The antibody Fv studied here covers a surface of helices and adjoining loops on the Metanogen output domain-containing protein of Thermofilum pendens. All structures are modelled, and every effect on binding described below is computed, not measured.

Target sequence: MNASFLGSLLKVLYNRLTLTKGQIALASRLLASEVFGPAPESKLTVIDAASKALSYLGLRAEVSIEKGVLTVSLPCPATECVLREICPVPYFVAASVDLLSGVKCYPVQGGNGTVVSLSDGKCTFKLRVYEV

Starting design: VH: EVHLLESGGNLVQPGGSLRLSCAASGFTFRGYDMSWVRQAPGKGLEWVSGVRPGGLGTDYADAVKGRFTITRDNSKNTLYLQMNSLRAEDTAIYYCAKHSWRPDDSGFNSWGQGTLVTVSS VL: DIQMTQSPSSLSASVGDRVTITCQASQDITFLLAWYQQKPGKAPELRIYDASRLHTGVPSRFSGSGSGTDFTFTISSLQPEDIATYYCQQSWAYPWTFGPGTKVDIK

Computed backbone of the complex, before any changes:
């Protein structure tokens, strides 16, 4: 599968055919349930849940949490990070953390609606974590 | 009960080809990662290849890239390994293994009995 | 590729002894490490997953610990049926890799 083609197709769906971030989030929850479900009795920590989701995706990333924000940083893959507004990775990781840790979390959006930032060849996304 | 049964192991000459099959039952086959793991006589375990549930994602050990192709047929609950350009160092027992990402049932939690591949002149 | 090493390569211990095997990854693999037991002539069987979680039906004398690069597998009281070769395996990054194995015998 050509990763550049997939990115271009998602961009067309988003820009021309009304694909929404809400639909990406829902699809991410359905996929997380298929991969990791049902929710475990022994909940993973937020960090461990995120790490497991990233490993499933084949992504080698640094993961940290500070003041309720989970930060994920990795060398930029060619396609997922190019789709900065509609990248499914932050939504899948958030859904996986919710399922595996029982802790609600959501992608943090930038000022222009982006969920992934690019700096020095690294791609970073953040999840707001809501501890109860 | 989960059951995995490998077949197709045989004696082949170097440069030859062979196709292994693994028949699966007792679980929803299409929902799990499947892998081939091999073990040369008297040696340790070596992960060879894996395929994701939808059959879209595949990965290979460096030693077999370009020579081996993993596929799955979810309608037949069957995993395959096409082995081309075989070498003596490919001689091993080849195990079919089911991998789960589930937090309460993770890892290679079911294995077949293996099928022997011998590559010899 | 992530290289996995194990120590020792073999050991002999008496029934009832505490047995410890170590596994080291060449890179940080978080907690995504499993331990497999392989008895002679048999397929491997999962004992520990995610570094420290016991697979269903595995006796409580088996345990695992560690994260990052250094991991430990322990049998708290060795039994005759524990004679096997034990392998660690990382699932952090493809290609997935196994350690070289540790052969455990009873003396």
């Amino acid at each position: 599968m050509n990763a550049s083609f997939l990115g271009s197709l998602l961009k067309v769906l988003y820009n021309r055919l009304t694909l929404t971030k809400g639909q990406i989030a829902l699809a991410s929850r359905l996929l997380a349930s298929e991969v990791f479900g049902p929710a475990p009795e022994s909940k993973l920590t937020v960090i461990d849940a995120a790490s497991k989701a990233l490993s499933y995706l084949g992504l080698r990333a640094e993961v940290s949490i500070e003041k309720g924000v989970l930060t994920v940083s990795l060398p930029c893959p060619a396609t997922e990070c190019v789709l900065r507004e509609i990248c499914p990775v932050p939504y899948f990781v958030a859904a996986s953390v919710d399922l595996l840790s029982g802790v609600k979390c959501y992608p943090v959006q930038g000022g222009n609606g982006t969920v992934v930032s690019l700096s020095d060849g690294k791609c970073t996304f953040k999840l707001r974590v809501y501890e109860v | 009960e989960v059951h995995l049964l490998e077949s197709g192991g045989n004696l082949v000459q170097p440069g030859g080809s062979l196709r292994l099959s693994c028949a699966a039952s007792g679980f929803t086959f299409r929902g799990y990662d499947m892998s081939w793991v091999r073990q040369a006589p008297g040696k340790g375990l070596e992960w060879v290849s894996g395929v994701r549930p939808g059959g879209l994602g595949t990965d290979y050990a460096d030693a077999v890239k370009g020579r081996f192709t993993i596929t799955r047929d979810n309608s037949k609950n069957t995993l395959y390994l096409q082995m081309n350009s075989l070498r003596a160092e490919d001689t091993a027992i080849y195990y079919c293994a089911k991998h789960s990402w589930r937090p309460d049932d993770s890892g290679f939690n079911s294995w077949g009995q293996g099928t022997l591949v011998t590559v010899s002149s | 590729d992530i290289q996995m090493t194990q120590s020792p390569s073999s050991l002999s211990a008496s029934v009832g002894d505490r047995v410890t095997i170590t596994c080291q990854a060449s890179q940080d693999i978080t907690f995504l490490l499993a331990w497999y037991q392989q008895k002679p002539g048999k397929a491997p069987e999962l004992r520990i997953y995610d570094a420290s979680r016991l697979h269903t039906g595995v006796p409580s004398r088996f345990s695992g610990s560690g994260s990052g690069t250094d991991f430990t597998f322990t049998i708290s009281s060795l039994q005759p049926e524990d004679i096997a070769t034990y392998y660690c395996q990382q699932s952090w990054a493809y290609p997935w890799t196994f350690g070289p194995g540790t052969k455990v015998d009873i003396k």

Numbering is sequential along each chain. Antibody residues are marked HC (heavy chain) or LC (light chain), and unmarked residues belong to the target. Initially, HC W101 in CDR-H3 lies against V35, F36, K52, S55 and Y56, while the light chain reaches from S42 to R60. Each design is compared with the parent sequence, the best so far.

## Design 1: HC 104 and LC 32

HC D104N with LC L32G comes out behind in the prediction. In the parent sequence, HC D104 has no lasting target contact and LC L32 grazes S51, K52 and S55. The variant cannot be placed reliably, so neither the lost charge nor the lost side chain can be singled out.

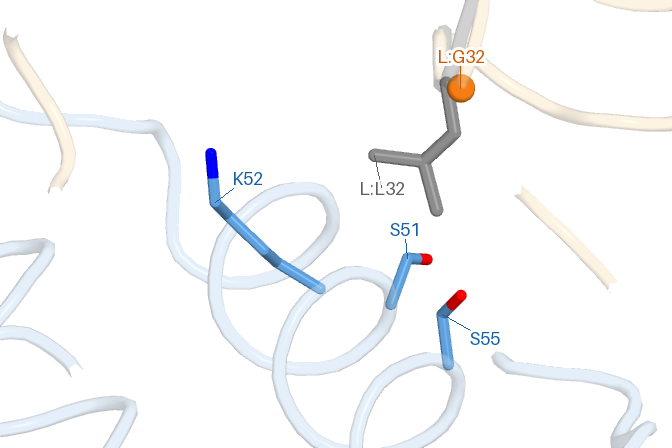
LC L32G is overlaid on the parent pose near S51, K52 and S55, with the old side chain gray, the new residue orange and target residues blue. These views use one predicted model apiece and draw its polar contacts as dashes; the text goes by what most predictions agree on, which may be fewer bonds.

## Design 2: HC 106 and LC 30

The pair HC S106I and LC T30W is computed to be unfavorable. Isoleucine lacks the hydroxyl with which HC S106 can hydrogen-bond to K52, and tryptophan adds bulk where LC T30 only brushes S51. Either could matter, but the new binding geometry is uncertain.

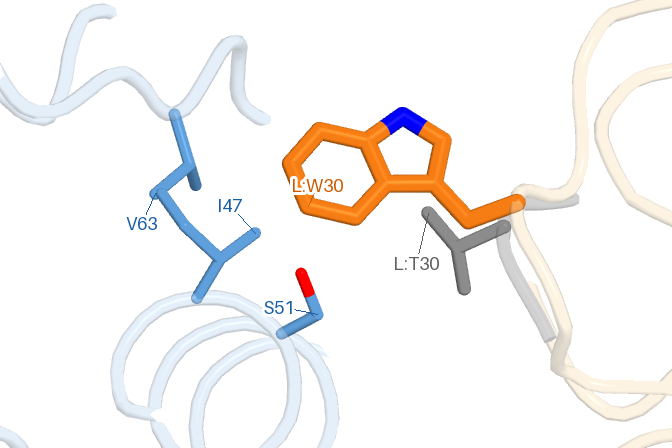
LC T30W, overlaid on the parent pose, appears with I47, S51 and V63.

## Design 3: LC 53 and LC 93

Combining LC R53F and LC A93T puts the design behind in the prediction. LC R53 donates a hydrogen bond to the S42 backbone, which a phenyl ring cannot do, and LC A93 rests against R60. No dependable model shows how the replacements sit.

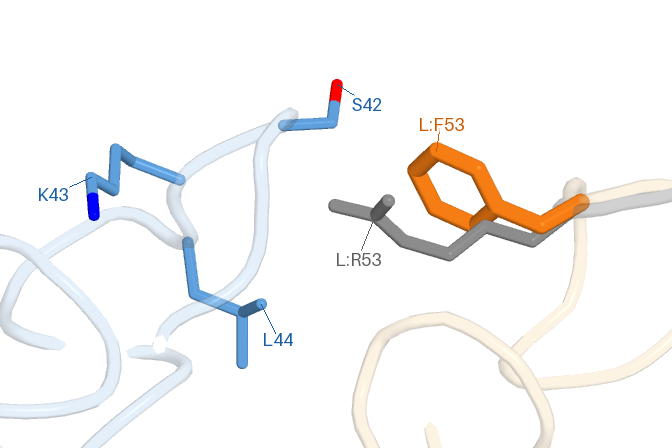
LC R53F is superimposed on the parent pose beside S42, K43 and L44.

## Design 4: HC 103 and HC 104

Together, HC P103V and HC D104I are computed to be unfavorable. HC P103 nestles against F36, P40 and L100. Two consecutive β-branched residues might distort this part of CDR-H3, although the variant's placement is too doubtful to tell.

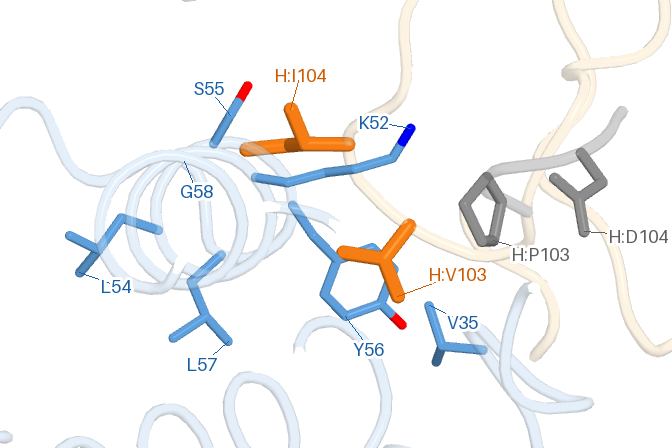
HC P103V and HC D104I are overlaid on the parent pose, with V35, K52 and Y56 among the residues drawn.

## Design 5: LC 31 and LC 50

With LC F31L and LC D50M, the antibody falls behind in the prediction. LC F31 covers L44, D48 and K52, and LC D50 forms a salt bridge with K52. Methionine cannot pair with that charge, a plausible cost, but the mutations are not separated and the pose is unresolved.

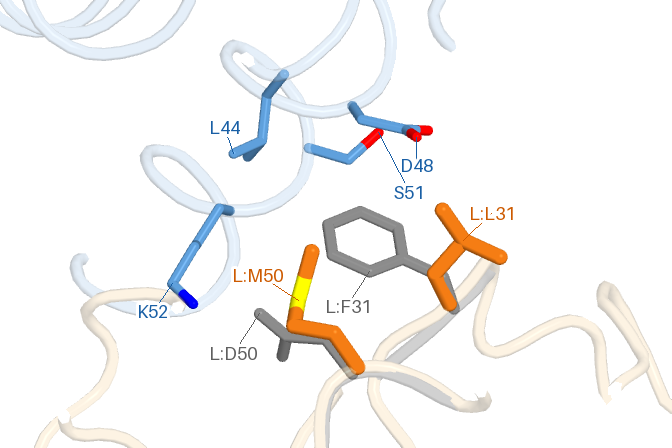
LC F31L and LC D50M appear on the parent pose with L44, D48, S51 and K52.

## Design 6: HC 104 and LC 50

HC D104Q plus LC D50S is computed to be unfavorable. Two negative charges disappear, including the partner of K52, and no trustworthy complex emerges. Both LC D50 replacements are consistent with a useful salt bridge, though each has a companion mutation.

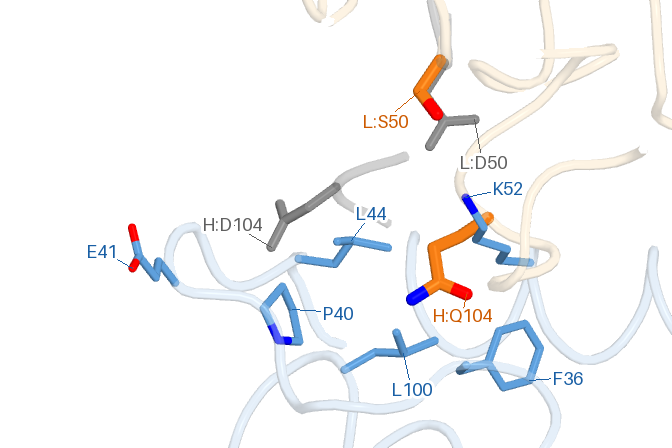
HC D104Q and LC D50S are laid onto the parent pose, with P40, E41 and K52 among the residues shown.

## Design 7: LC 32

On its own, LC L32W comes out behind in the prediction. The leucine only skims S51, K52 and S55, yet light contact need not mean spare room. An indole may be too large beside this helix, an inference the uncertain model cannot confirm.

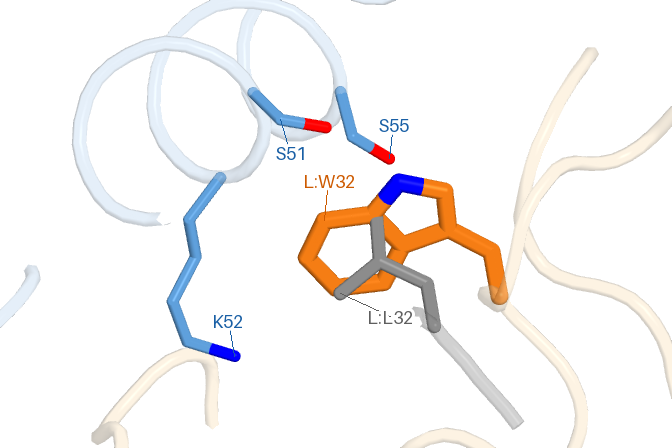
LC L32W is shown with S51, K52 and S55.

## Design 8: HC 103

The single mutation HC P103N is computed to be unfavorable. It puts a polar amide where proline meets the nonpolar F36, P40 and L100. Burying that amide without partners could be costly, though its actual contacts remain undetermined.

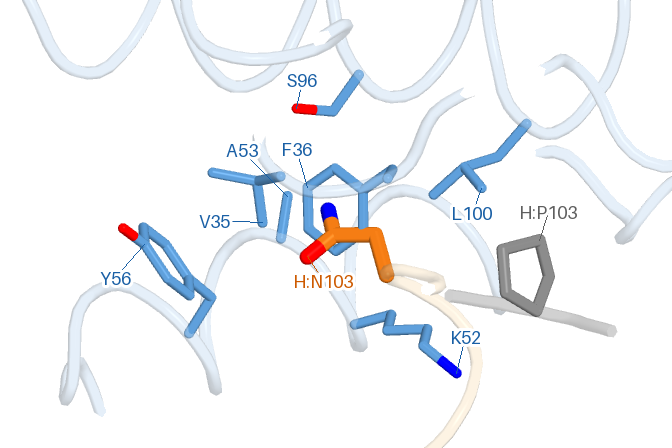
HC P103N is overlaid on the parent pose, with V35, F36 and L100 among the residues drawn.

## Design 9: HC 33 and HC 104

HC D33N with HC D104L lands behind in the prediction. HC D33 makes only glancing contact with Y56, and HC D104 has no stable partner. The variant gives no reliable pose, and these sparse contacts do not explain the result.

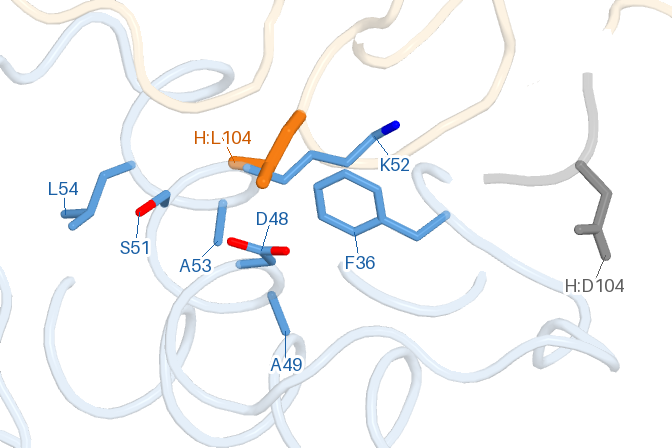
HC D104L is superimposed on the parent pose, shown with F36, D48, K52 and nearby residues.

## Design 10: HC 101 and LC 92

Changing two tryptophans, HC W101F and LC W92F, is computed to be unfavorable. HC W101 spans the patch around F36 and Y56, while LC W92 lies on S51 and S55 and hydrogen-bonds to S55 through its backbone. Smaller rings may cover too little surface, but the complex is poorly defined and neither mutation is isolated. The starting design remains the parent sequence.

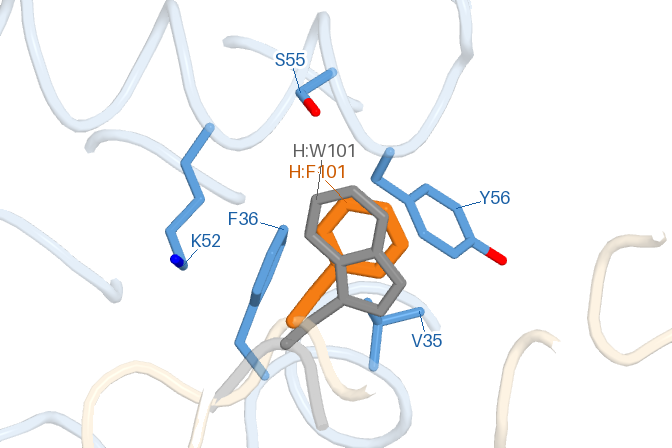
HC W101F is shown with V35, F36, K52, S55 and Y56.

## Design 11: HC 104

HC D104E comes out about level in the prediction. The longer side chain keeps the negative charge, reaches P40 and forms a hydrogen bond with the E41 backbone, contacts that aspartate lacks. They bring no clear computed gain, and the mutation is not retained.

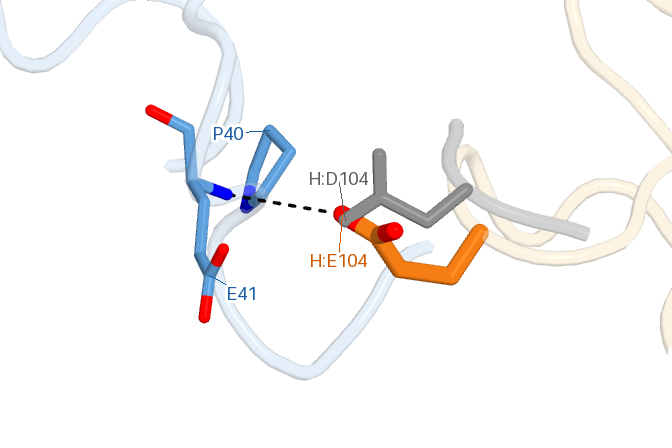
HC D104E appears beside P40 and E41.

## Design 12: HC 103

HC P103A comes out far ahead in the prediction. Alanine keeps the contact with P40, gives up proline's packing on F36 and L100, and makes a backbone-to-backbone hydrogen bond with F36. Unlike proline, it has a backbone NH to donate. Asparagine and valine do too, so alanine's small size probably also matters in letting the loop approach. This design becomes the parent sequence.

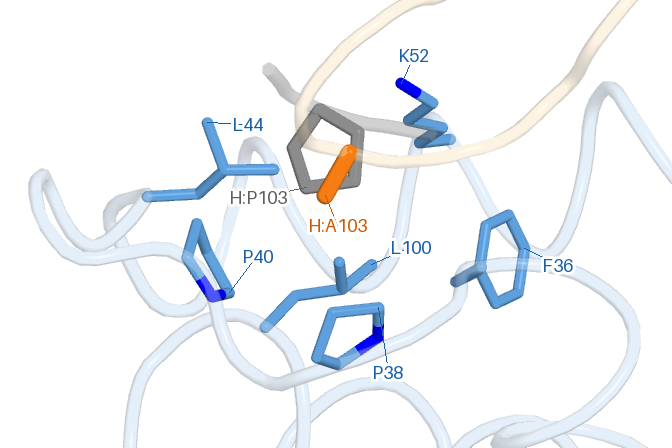
HC P103A is shown with target residues including F36, P40 and L100.

## Design 13: HC 104

Adding HC D104R is computed to be strongly unfavorable. The aspartate, which now grazes P38, gives way to a long cation, and the antibody can no longer be placed with certainty. Of the replacements tried here, only glutamate holds level, suggesting that negative charge helps, although the neutral ones all come with second mutations.

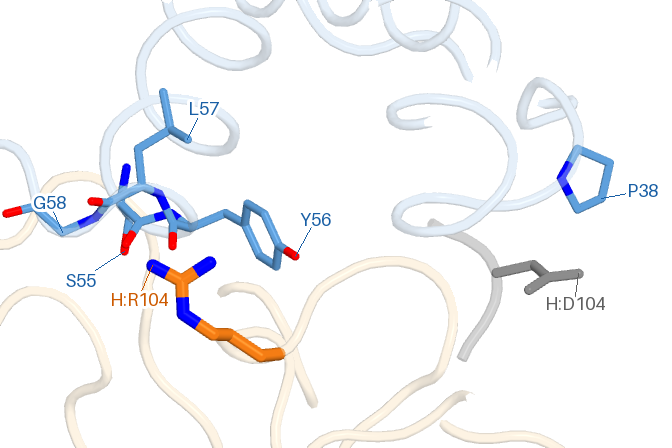
HC D104R is overlaid on the parent pose, with P38, S55 and Y56 among the residues drawn.

## Design 14: HC 52 and LC 31

HC R52V with LC F31Y falls far behind in the prediction. In the parent sequence, HC R52 in CDR-H2 lies against Y56 and hydrogen-bonds to its backbone, whereas valine holds no steady contact. LC Y31 preserves the packing on L44, D48 and K52 and adds a hydrogen bond to the D48 backbone. HC R102 also gains a backbone hydrogen bond with V35, and HC D104 settles against P38. Losing the arginine may outweigh these additions.

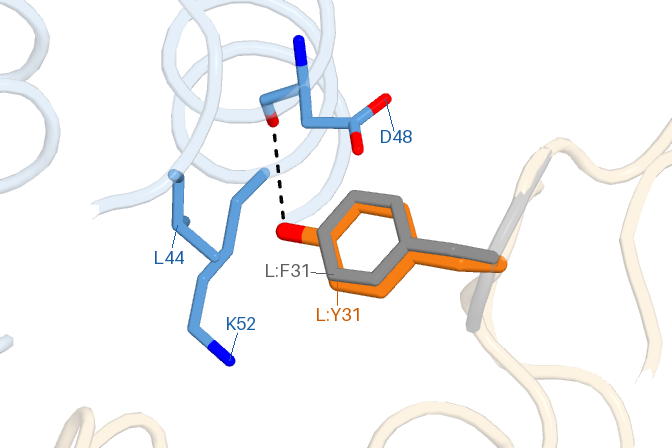
LC F31Y is shown with L44, D48 and K52.

## Design 15: HC 52

Alone, HC R52Y is computed to be unfavorable. Tyrosine merely brushes G58, losing both the packing on Y56 and the bond to its backbone. As with valine, the likely deficit is arginine's combination of reach and hydrogen-bond donors.

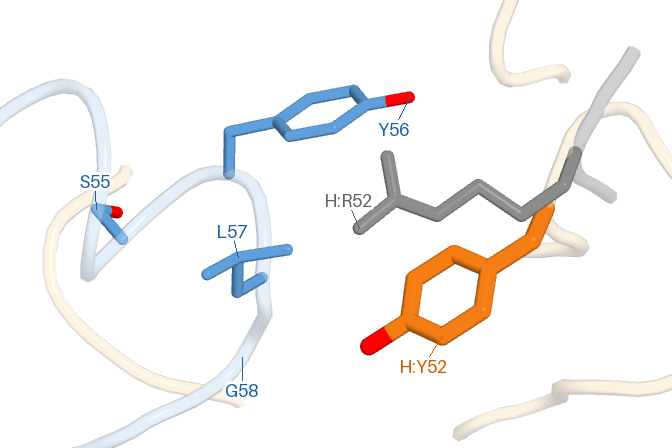
HC R52Y appears with S55, Y56, L57 and G58.

## Design 16: LC 31 and LC 92

LC F31I with LC W92F comes out ahead in the prediction. LC I31 stays against L44 and D48 but leaves K52, and LC F92 keeps the backbone hydrogen bond to S55 while shedding tryptophan's packing. LC T30 gains a hydrogen bond to S51, and LC S91 loses its backbone bond to S55. Smaller side chains may let the light chain reseat on the helix, though neither mutation can take sole credit. Both are kept.

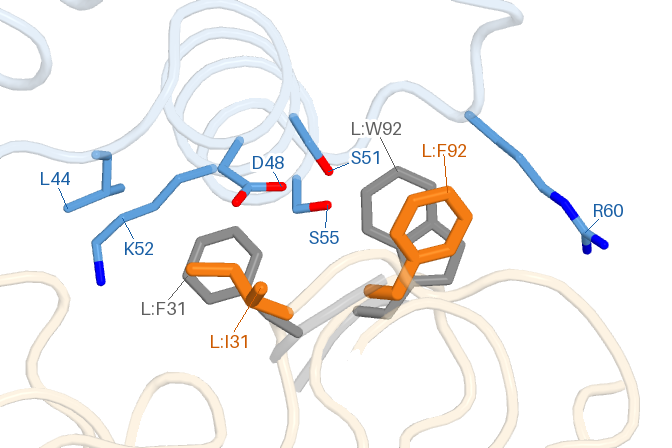
LC F31I and LC W92F are shown with L44, D48, S51, K52, S55 and R60.

## The resulting interface

The best design overall carries HC P103A, LC F31I and LC W92F. It comes out far ahead of the start in the prediction, with a confidently modelled interface.

Final design: VH: EVHLLESGGNLVQPGGSLRLSCAASGFTFRGYDMSWVRQAPGKGLEWVSGVRPGGLGTDYADAVKGRFTITRDNSKNTLYLQMNSLRAEDTAIYYCAKHSWRADDSGFNSWGQGTLVTVSS VL: DIQMTQSPSSLSASVGDRVTITCQASQDITILLAWYQQKPGKAPELRIYDASRLHTGVPSRFSGSGSGTDFTFTISSLQPEDIATYYCQQSFAYPWTFGPGTKVDIK

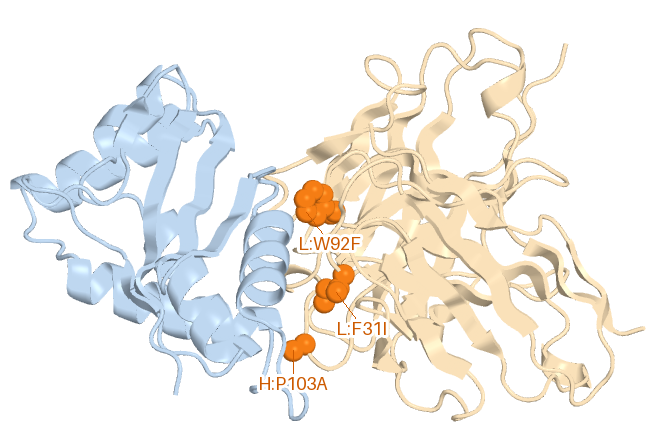
The final complex shows the target in pale blue, the antibody in pale orange and the mutated side chains as orange spheres.

The predictions favor a small residue at HC 103, whose backbone can pair with F36, near the broad ring of HC W101 on F36, K52, S55 and Y56. K52 is met by the acidic LC D50 and the hydroxyl of HC S106, and LC R53 bonds to the S42 backbone, though these are changed only in paired mutations. Isoleucine at LC 31 and phenylalanine at LC 92 are favored together, with LC T30 bonding to S51. Arginine is preferred at HC 52, although its Y56 contact is not evident in the final model, and an acidic residue suits HC 104. The predictions argue against proline or asparagine at HC 103, arginine at HC 104, tyrosine at HC 52 and tryptophan at LC 32.